Scientist: The target is regulatory protein RecX from Eubacteriales: MDYRYRRQRKASQSQDSREQETPESRLRRAKLKALRLLERSDRTESQLTDRLLRAGFEQEEAAAAVEYVKSFGYLDDERFVRNYLENGCGKKSRSLLAQELRYRAGASEELIQKVCGELEPADEKEMIRDFLEKKGYDRESCDEKQKRRLMSALLRRGFRTGDILSVMGEDIQDTP

The starting minibinder is: MVDLSNMKSLESLKEDLKFFLEEYAAEEEMYAGKGNDNDPFYREMKNYFKGQREEIEKALERLQ

Structure prediction before any mutation:
């Protein structure tokens, strides 16, 4: 009874859509918004849902739009996590990347751990070496001010102090 | 590791560790800042930098 009443009300509102948008029209707009957002960048389900809710769509509409784009493979959290970890390699520690995935991208802990287990272990000392090489670091010629700038940059990327100091103390050309 | 170096190298290591201690403490304070308490990312980053600061304190104790 109550369900039939609400259904009838929605149909009446649909007929007056020029003044108010119908639920069907709102869902169509939610789907279009989801597609446009994904065209600009890859996203997690959590990120897309949040963007749709902030755009003013109802929870049900956002959920339906997410399932719609997911059914076409346009939304794939495992792909997002894998790309994020692979693209971040050499720029940030894997631990920091995982925290960003969990707490900013909304990827599940289970998925992050699964993908991390499928990737080769991170060689964080090599990442530090690559960073320092790119910055032109030379242990013998680097002054203390530049050294501290590099140390600070590496620490903010989530690398561990012991690894930073170990690598910065190496002779990069001759280190086995 | 430090034993391969003279006393000047040990002082340099201590200076580097004290620099890291200051930087980690500053990051810890920044993520603990007012208004950040309810953001899970900021809470986890604060805990990460706190852990790094505590590791440096232990390392400095071992080098006394």
């Amino acid at each position: 009874m109550d369900y039939r009443y609400r259904r009838q009300r929605k149909a009446s509102q649909s007929q007056d859509s020029r003044e108010q948008e119908t639920p069907e029209s709102r869902l169509r707009r939610a789907k279009l918004k989801a597609l446009r957002l994904l065209e600009r960048s890859d996203r997690t389900e959590s990120q897309l849902t949040d963007r749709l809710l902030r755009a003013g769509f109802e929870q049900e509409e956002a959920a339906a739009a997410v399932e719609y784009v997911k059914s076409f493979g346009y939304l794939d959290d495992e792909r997002f996590v894998r790309n994020y970890l692979e693209n971040g390699c050499g720029k940030k520690s894997r631990s920091l990347l995982a925290q960003e995935l969990r707490y900013r991208a909304g990827a599940s802990e289970e998925l992050i751990q699964k993908v991390c287990g499928e990737l080769e272990p991170a060689d964080e000392k090599e990442m530090i070496r690559d960073f320092l090489e790119k910055k032109g670091y030379d242990r013998e010629s680097c002054d203390e001010k530049q050294k501290r700038r590099l140390m600070s940059a590496l620490l903010r990327r989530g690398f561990r102090t012991g690894d930073i100091l170990s690598v910065m103390g190496e002779d990069i050309q001759d280190t086995p | 590791m430090v034993d391969l170096s003279n006393m000047k190298s040990l002082e340099s290591l201590k200076e580097d560790l004290k620099f890291f201690l200051e930087e980690y403490a500053a990051e810890e304070e920044m993520y603990a800042g007012k208004g950040n308490d309810n953001d899970p990312f900021y809470r986890e980053m604060k805990n990460y930098f706190k852990g790094q600061r505590e590791e440096i304190e232990k390392a400095l104790e071992r080098l006394q």

Colleague: All structures and binding outcomes here are computer predictions, not measurements.

Scientist: What do the binder substitutions p.Phe19Met and p.Glu23Lys do?

Colleague: Predicted affinity decreases sharply, so neither stays. In helix 1, Phe19 lies against target Arg148, Met151 and Ser152, while Glu23 hydrogen-bonds to target Ser152 and forms a salt bridge with Arg156. The variant cannot be placed reliably. Lysine may repel that arginine, but either substitution could be responsible.

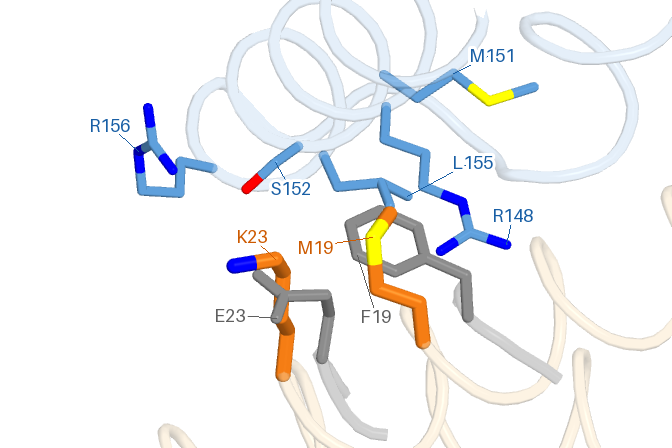
Binder p.Phe19Met and p.Glu23Lys, old side chains gray and new orange, with target Arg148, Met151, Ser152 and Arg156 in blue. Here and below, any dashes link polar atoms that lie close in one sampled model; the description keeps to bonds found in a majority of the models.

Scientist: And p.Met7Tyr?

Colleague: It is predicted to bind more tightly and becomes the working design. The loop methionine has no stable partner, whereas tyrosine reaches target Leu165, as does binder Leu4. Covering this hydrophobic residue may help, although binder Phe19 loses target Ser152.

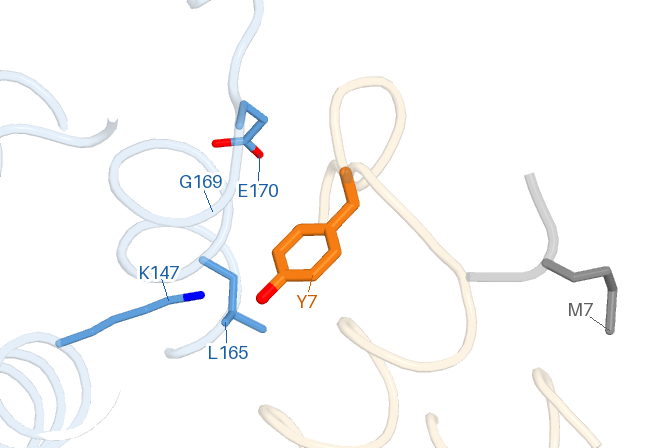
Binder p.Met7Tyr, old binder overlaid on the new pose, with target Leu165 and Gly169.

Scientist: What about p.Phe20Trp?

Colleague: Predicted binding is much weaker, so phenylalanine stays. From helix 1, it nestles among target Met151, Leu155, Thr161, Ile164 and Leu165. Tryptophan yields no dependable bound arrangement, suggesting that this largely hydrophobic pocket cannot take the larger ring.

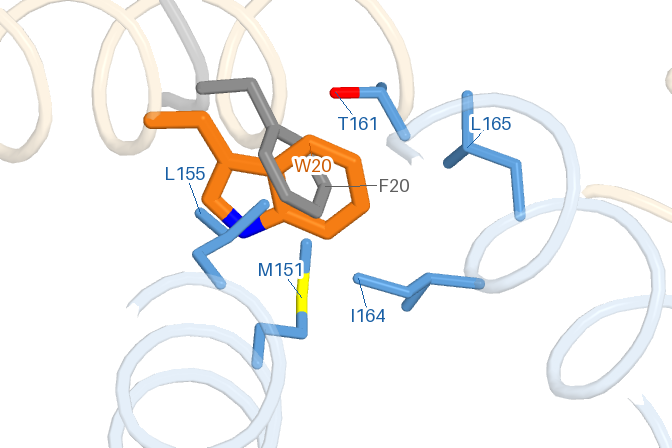
Binder p.Phe20Trp with target Met151, Leu155, Thr161, Ile164 and Leu165.

Scientist: How does p.Tyr42Trp fare?

Colleague: Predicted affinity decreases, and it is dropped. Either ring at this helix 2 position only grazes target Arg104, so the contacts don't explain the loss.

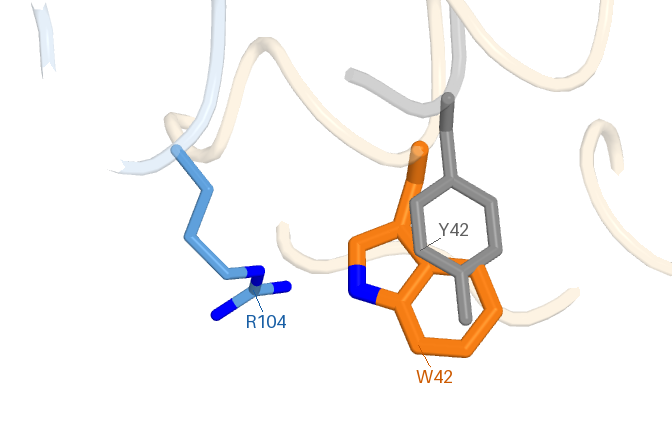
Binder p.Tyr42Trp with target Arg104.

Scientist: What happens with p.Tyr48Phe and p.Gln52Phe?

Colleague: Predicted affinity increases, and both join the working design. In helix 2, Tyr48 only brushes target Gly158 and Phe159, and binder Gln52 hardly reaches target Thr161. Now Phe48 fits against target Ser95, Leu96, Gln99 and Gly158, and binder Phe52 against target Gly158 and Arg160. Binder Phe49 also meets target Arg156. Less polar side chains probably settle more closely here, though neither can take sole credit.

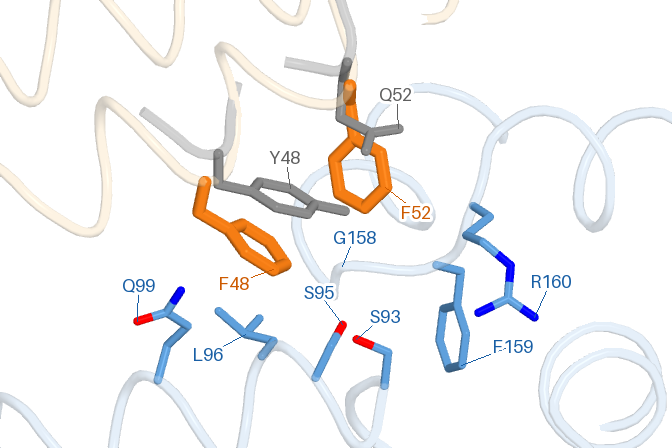
Binder p.Tyr48Phe and p.Gln52Phe with target Ser95, Leu96, Gln99, Gly158 and Arg160.

Scientist: And p.Val2Ile?

Colleague: Predicted affinity is about the same, so valine stays. It has no lasting contact from its loop in this design, while the longer isoleucine reaches target Gly162 without evident benefit.

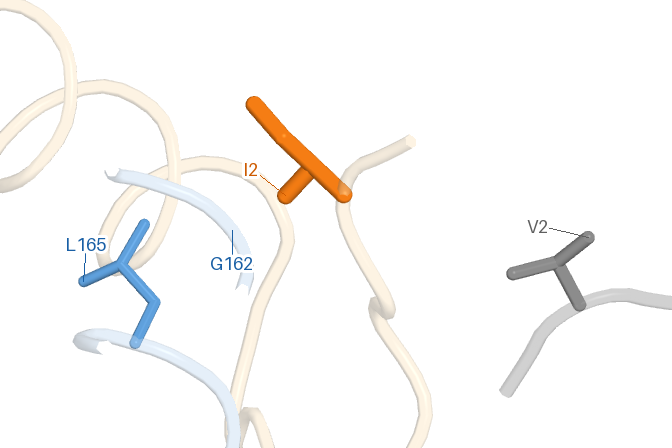
Binder p.Val2Ile, old binder overlaid on the new pose, with target Gly162 and Leu165.

Scientist: What about p.Ser5Ala with p.Glu44Asp?

Colleague: That variant is predicted to bind far more weakly and is discarded. Loop position 5 has no stable contact either way. In helix 2, Glu44 rests against target Tyr103, and aspartate keeps that contact and adds a hydrogen bond. Binder Val2 gains target Leu165, but binder Phe48 and Phe49 lose target Gln99 and Arg156, respectively. The lost packing may outweigh the gains.

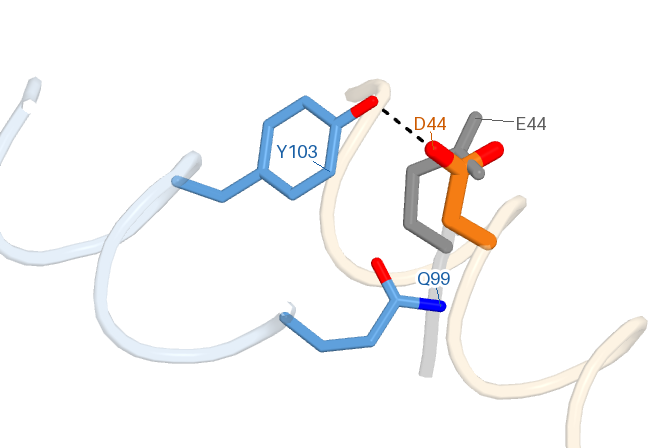
Binder p.Glu44Asp with target Gln99 and Tyr103.

Scientist: How does the trial of p.Phe20Tyr and p.Phe48Tyr go?

Colleague: Predicted affinity decreases greatly, so both phenylalanines remain. Binder Tyr20 keeps the pocket contacts and hydrogen-bonds to the backbone of target Met151. Binder Tyr48 bonds to the backbone of target Gly158 but loses Ser95. Target Arg156 also loses its packing with binder Glu27 and Phe49. Burying a hydroxyl may cost more than its hydrogen bond repays, though the substitutions aren't separated here.

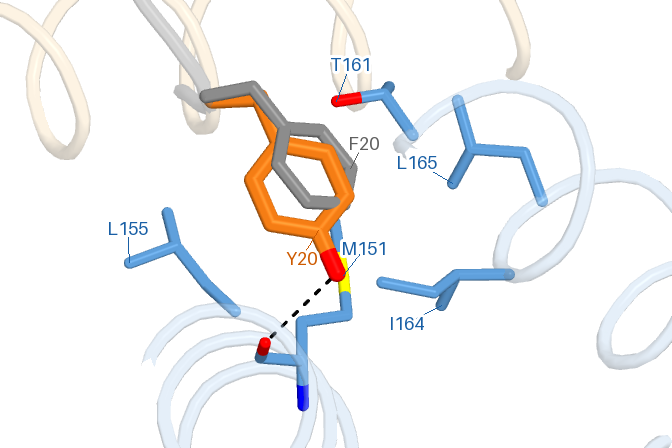
Binder p.Phe20Tyr with target Met151, Leu155, Thr161, Ile164 and Leu165.

Scientist: And p.Glu23Trp?

Colleague: It is predicted to bind much more weakly and is rejected. Glutamate hydrogen-bonds to target Ser152 and touches Leu155. Tryptophan lies against both and Arg156, but the bond disappears and the binder shifts, losing other contacts with target Arg156 and Gly158. The bulky ring probably unseats its neighbours.

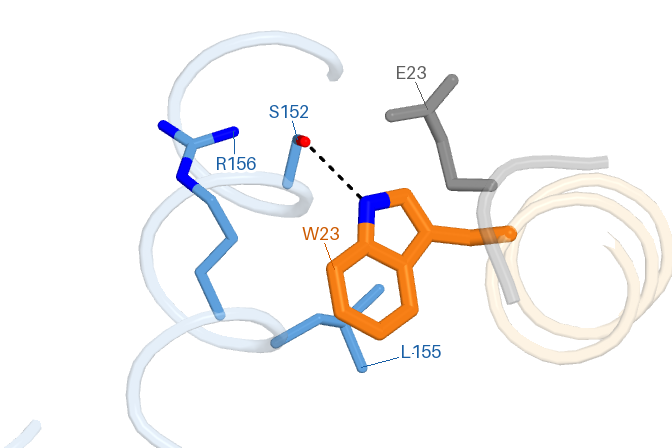
Binder p.Glu23Trp with target Ser152, Leu155 and Arg156.

Scientist: What does p.Ile56Gln do?

Colleague: Predicted affinity hardly changes, so it isn't kept. Both helix 2 side chains touch target Thr161. Glutamine adds a hydrogen bond, which may merely replace one with water.

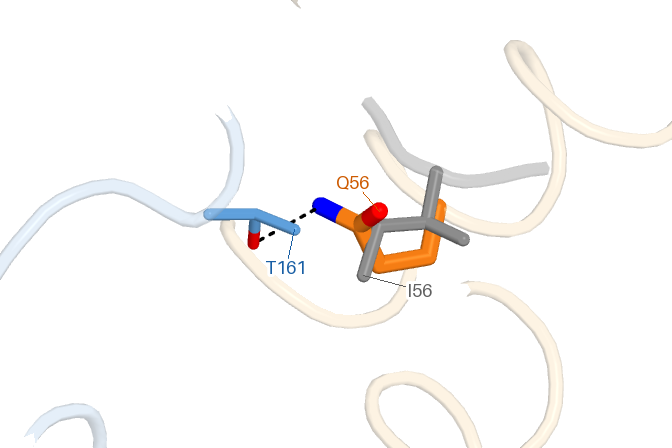
Binder p.Ile56Gln with target Thr161.

Scientist: And p.Asn6Gly with p.Ile56Val?

Colleague: This variant is predicted to bind more tightly and becomes the working design. Loop residue Asn6 has no consistent partner, whereas Gly6 forms a backbone-to-backbone hydrogen bond with target Asp171. Valine preserves isoleucine's contact with target Thr161. Glycine's flexibility may let the loop approach, but its contribution isn't isolated.

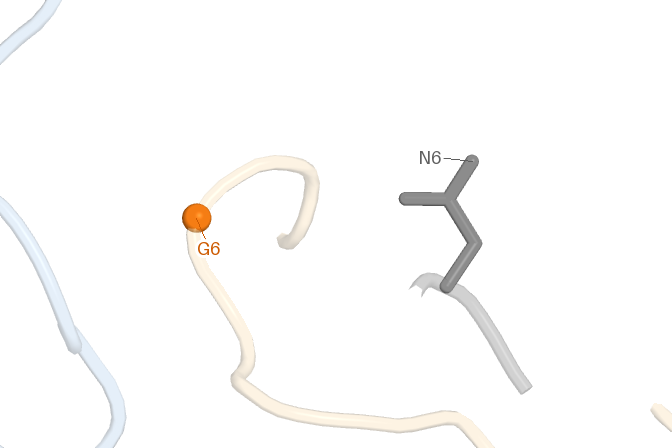
Binder p.Asn6Gly, old binder overlaid on the new pose, with no target residue near enough to draw.

Scientist: What about p.Ser12Lys and p.Lys58Glu?

Colleague: Predicted affinity stays level, and neither is adopted. Unlike the unengaged serine, Lys12 in helix 1 forms a salt bridge with target Glu144, but sits near the target's positive Lys147 and Arg148. Binder Asp16 loses target Lys147 and Met151, and binder Leu17 loses target Leu165, so the effects may cancel. Position 58 in helix 2 remains uninvolved.

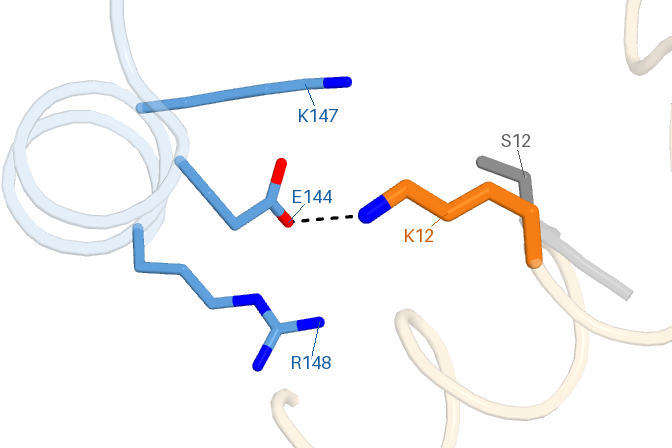
Binder p.Ser12Lys with target Glu144, Lys147 and Arg148.

Scientist: And p.Ser12Lys with p.Asp16Leu?

Colleague: Predicted binding is similar, so the working design stands. In helix 1, Asp16 forms salt bridges with target Lys147 and Arg148, near the like-charged Glu144. Leucine gives up both attraction and repulsion, keeps target Met151 and Leu165, and joins binder Lys12 against target Ile172. Binder Tyr7 and Leu17 lose their packing. The new hydrophobic contact may offset the losses.

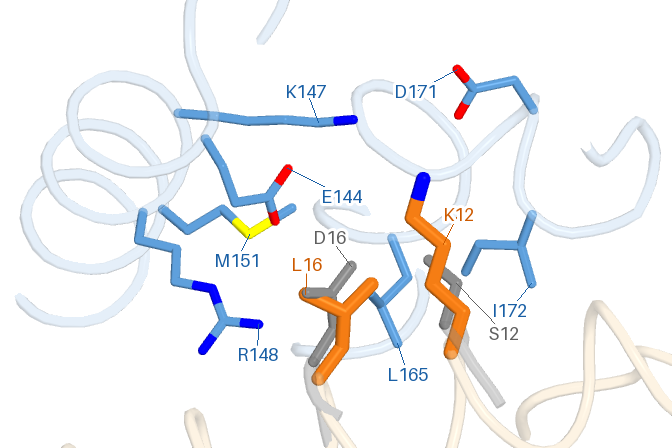
Binder p.Asp16Leu and p.Ser12Lys with target Lys147, Arg148, Met151, Leu165 and Ile172.

Scientist: How do p.Tyr7Thr and p.Pro40Phe fare?

Colleague: Predicted affinity is essentially unchanged, and neither stays. Threonine loses tyrosine's contacts with target Leu165 and Gly169. In helix 2, Phe40 leans on target Tyr103, which proline only skims, and binder Glu23 gains a salt bridge with target Arg156. Gains in one region may balance losses in another.

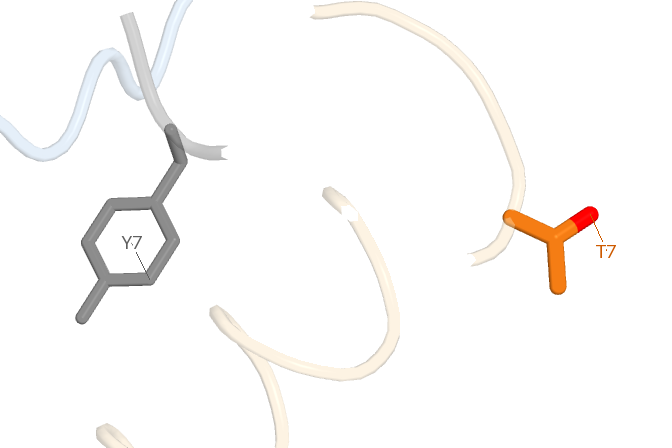
Binder p.Tyr7Thr, old binder overlaid on the new pose, with no target residue near enough to draw.

Scientist: What about p.Phe48Gly?

Colleague: Predicted affinity decreases steeply, so phenylalanine stays. Glycine loses the ring's contacts with target Ser95, Leu96, Gln99 and Gly158, and may also loosen the helix. A new salt bridge between binder Asp39 and target Arg104 doesn't compensate.

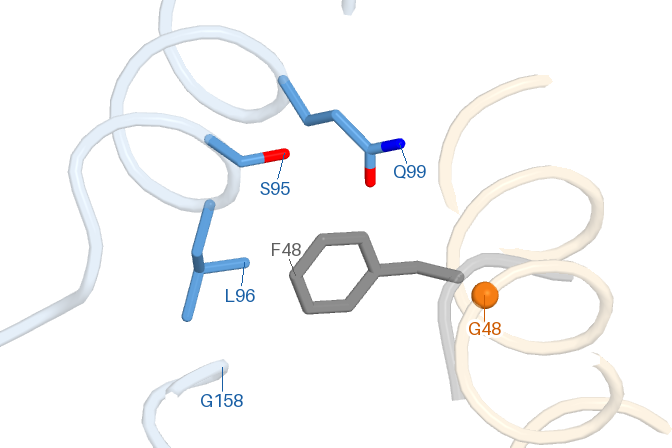
Binder p.Phe48Gly with target Ser95, Leu96, Gln99 and Gly158.

Scientist: And p.Ser12Lys alone?

Colleague: Predicted affinity holds steady, and serine stays. Where serine has no regular partner, lysine pairs with target Glu144 and touches Glu170, but approaches the positive Arg148. Binder Asp16 also loses target Met151. This patch of mixed charges seems to offer lysine no net gain.

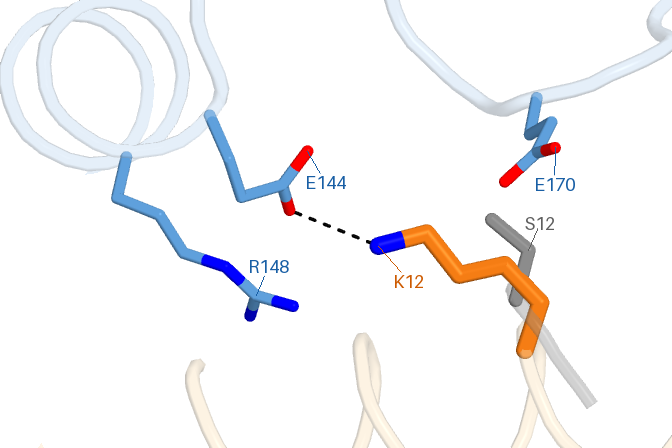
Binder p.Ser12Lys with target Glu144, Arg148 and Glu170.

Scientist: What happens with p.Phe19Gln and p.Glu23Arg?

Colleague: The variant is predicted to bind far more weakly and is set aside. It sits in a different pose, with glutamine losing phenylalanine's hold on target Arg148 and Met151. Binder Arg23 leaves target Ser152 and Leu155 to touch Phe72 and hydrogen-bond to the backbone of Ser71. Ring loss, charge reversal or both may dislodge the binder.

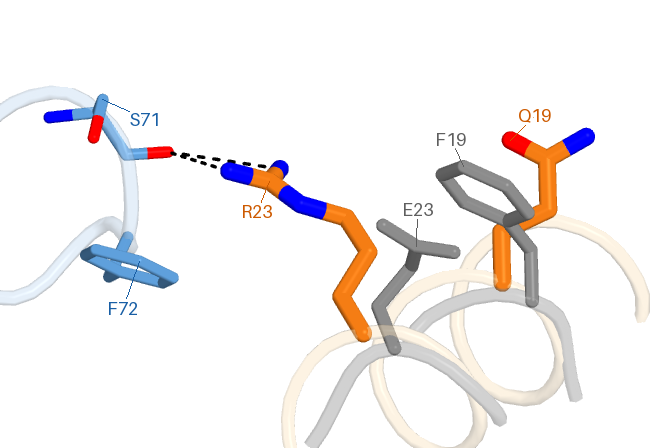
Binder p.Glu23Arg and p.Phe19Gln, old binder overlaid on the new pose, with target Ser71 and Phe72.

Scientist: And p.Gly6Tyr?

Colleague: Predicted affinity is about equal, so glycine stays. Tyrosine trades the backbone bond with target Asp171 for packing against Arg139 and Gly169, while binder Tyr7 loses target Gly169. The loop apparently has alternative ways to engage.

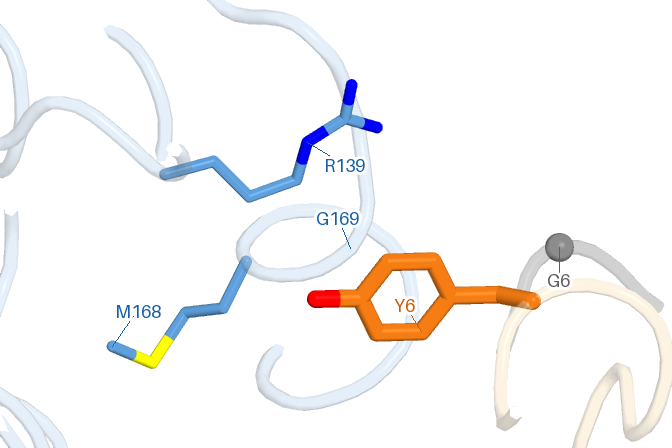
Binder p.Gly6Tyr with target Arg139, Met168 and Gly169.

Scientist: What about p.Phe19Arg with p.Phe41Val?

Colleague: Predicted affinity decreases sharply, and both are dropped. Binder Arg19 gains a salt bridge with target Glu144, but loses Met151 and puts positive charge against Arg148. In helix 2, Phe41 spans target Glu100, Tyr103 and Arg104, whereas valine reaches only Arg104. Losing either ring could explain the result.

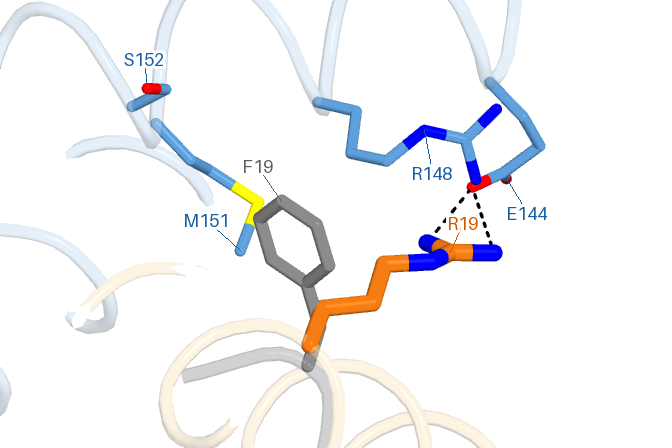
Binder p.Phe19Arg with target Glu144, Arg148 and Met151.

Scientist: Which design is best overall?

Colleague: The one carrying p.Asn6Gly, p.Met7Tyr, p.Tyr48Phe, p.Gln52Phe and p.Ile56Val. It is predicted to bind much more tightly than the start, with a confidently modelled interface: MVDLSGYKSLESLKEDLKFFLEEYAAEEEMYAGKGNDNDPFYREMKNFFKGFREEVEKALERLQ

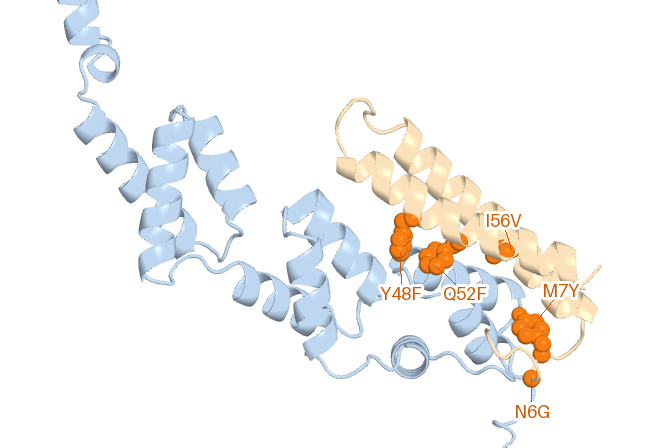
The final complex, target pale blue and binder pale orange, with side chains that differ from the start as orange spheres.

Scientist: What does this target want from a binder?

Colleague: The predictions favor phenylalanines on both helices. Binder Phe20 fills the pocket around target Met151, Leu155 and Leu165, and binder Phe48 covers the patch around target Leu96 and Gly158. Single substitutions support both, while evidence for binder Phe19, Phe41 and Phe52 comes from pairs.

They also favor glutamate at binder position 23, beside target Ser152 and Arg156, and a loop tyrosine at binder position 7, against target Leu165. Binder positions 2, 6, 12 and 56 tolerate some variety.

The predictions argue against tryptophan at binder positions 20, 23 and 42, or removing the ring at 48. Less certainly, since these changes come in pairs, they disfavor positive charge at 23, losing the rings at 19 and 41, hydroxyls at 20 and 48, and shortening Glu44. Overall, they favor snug nonpolar packing, and an added hydrogen bond or salt bridge does not reliably increase predicted affinity.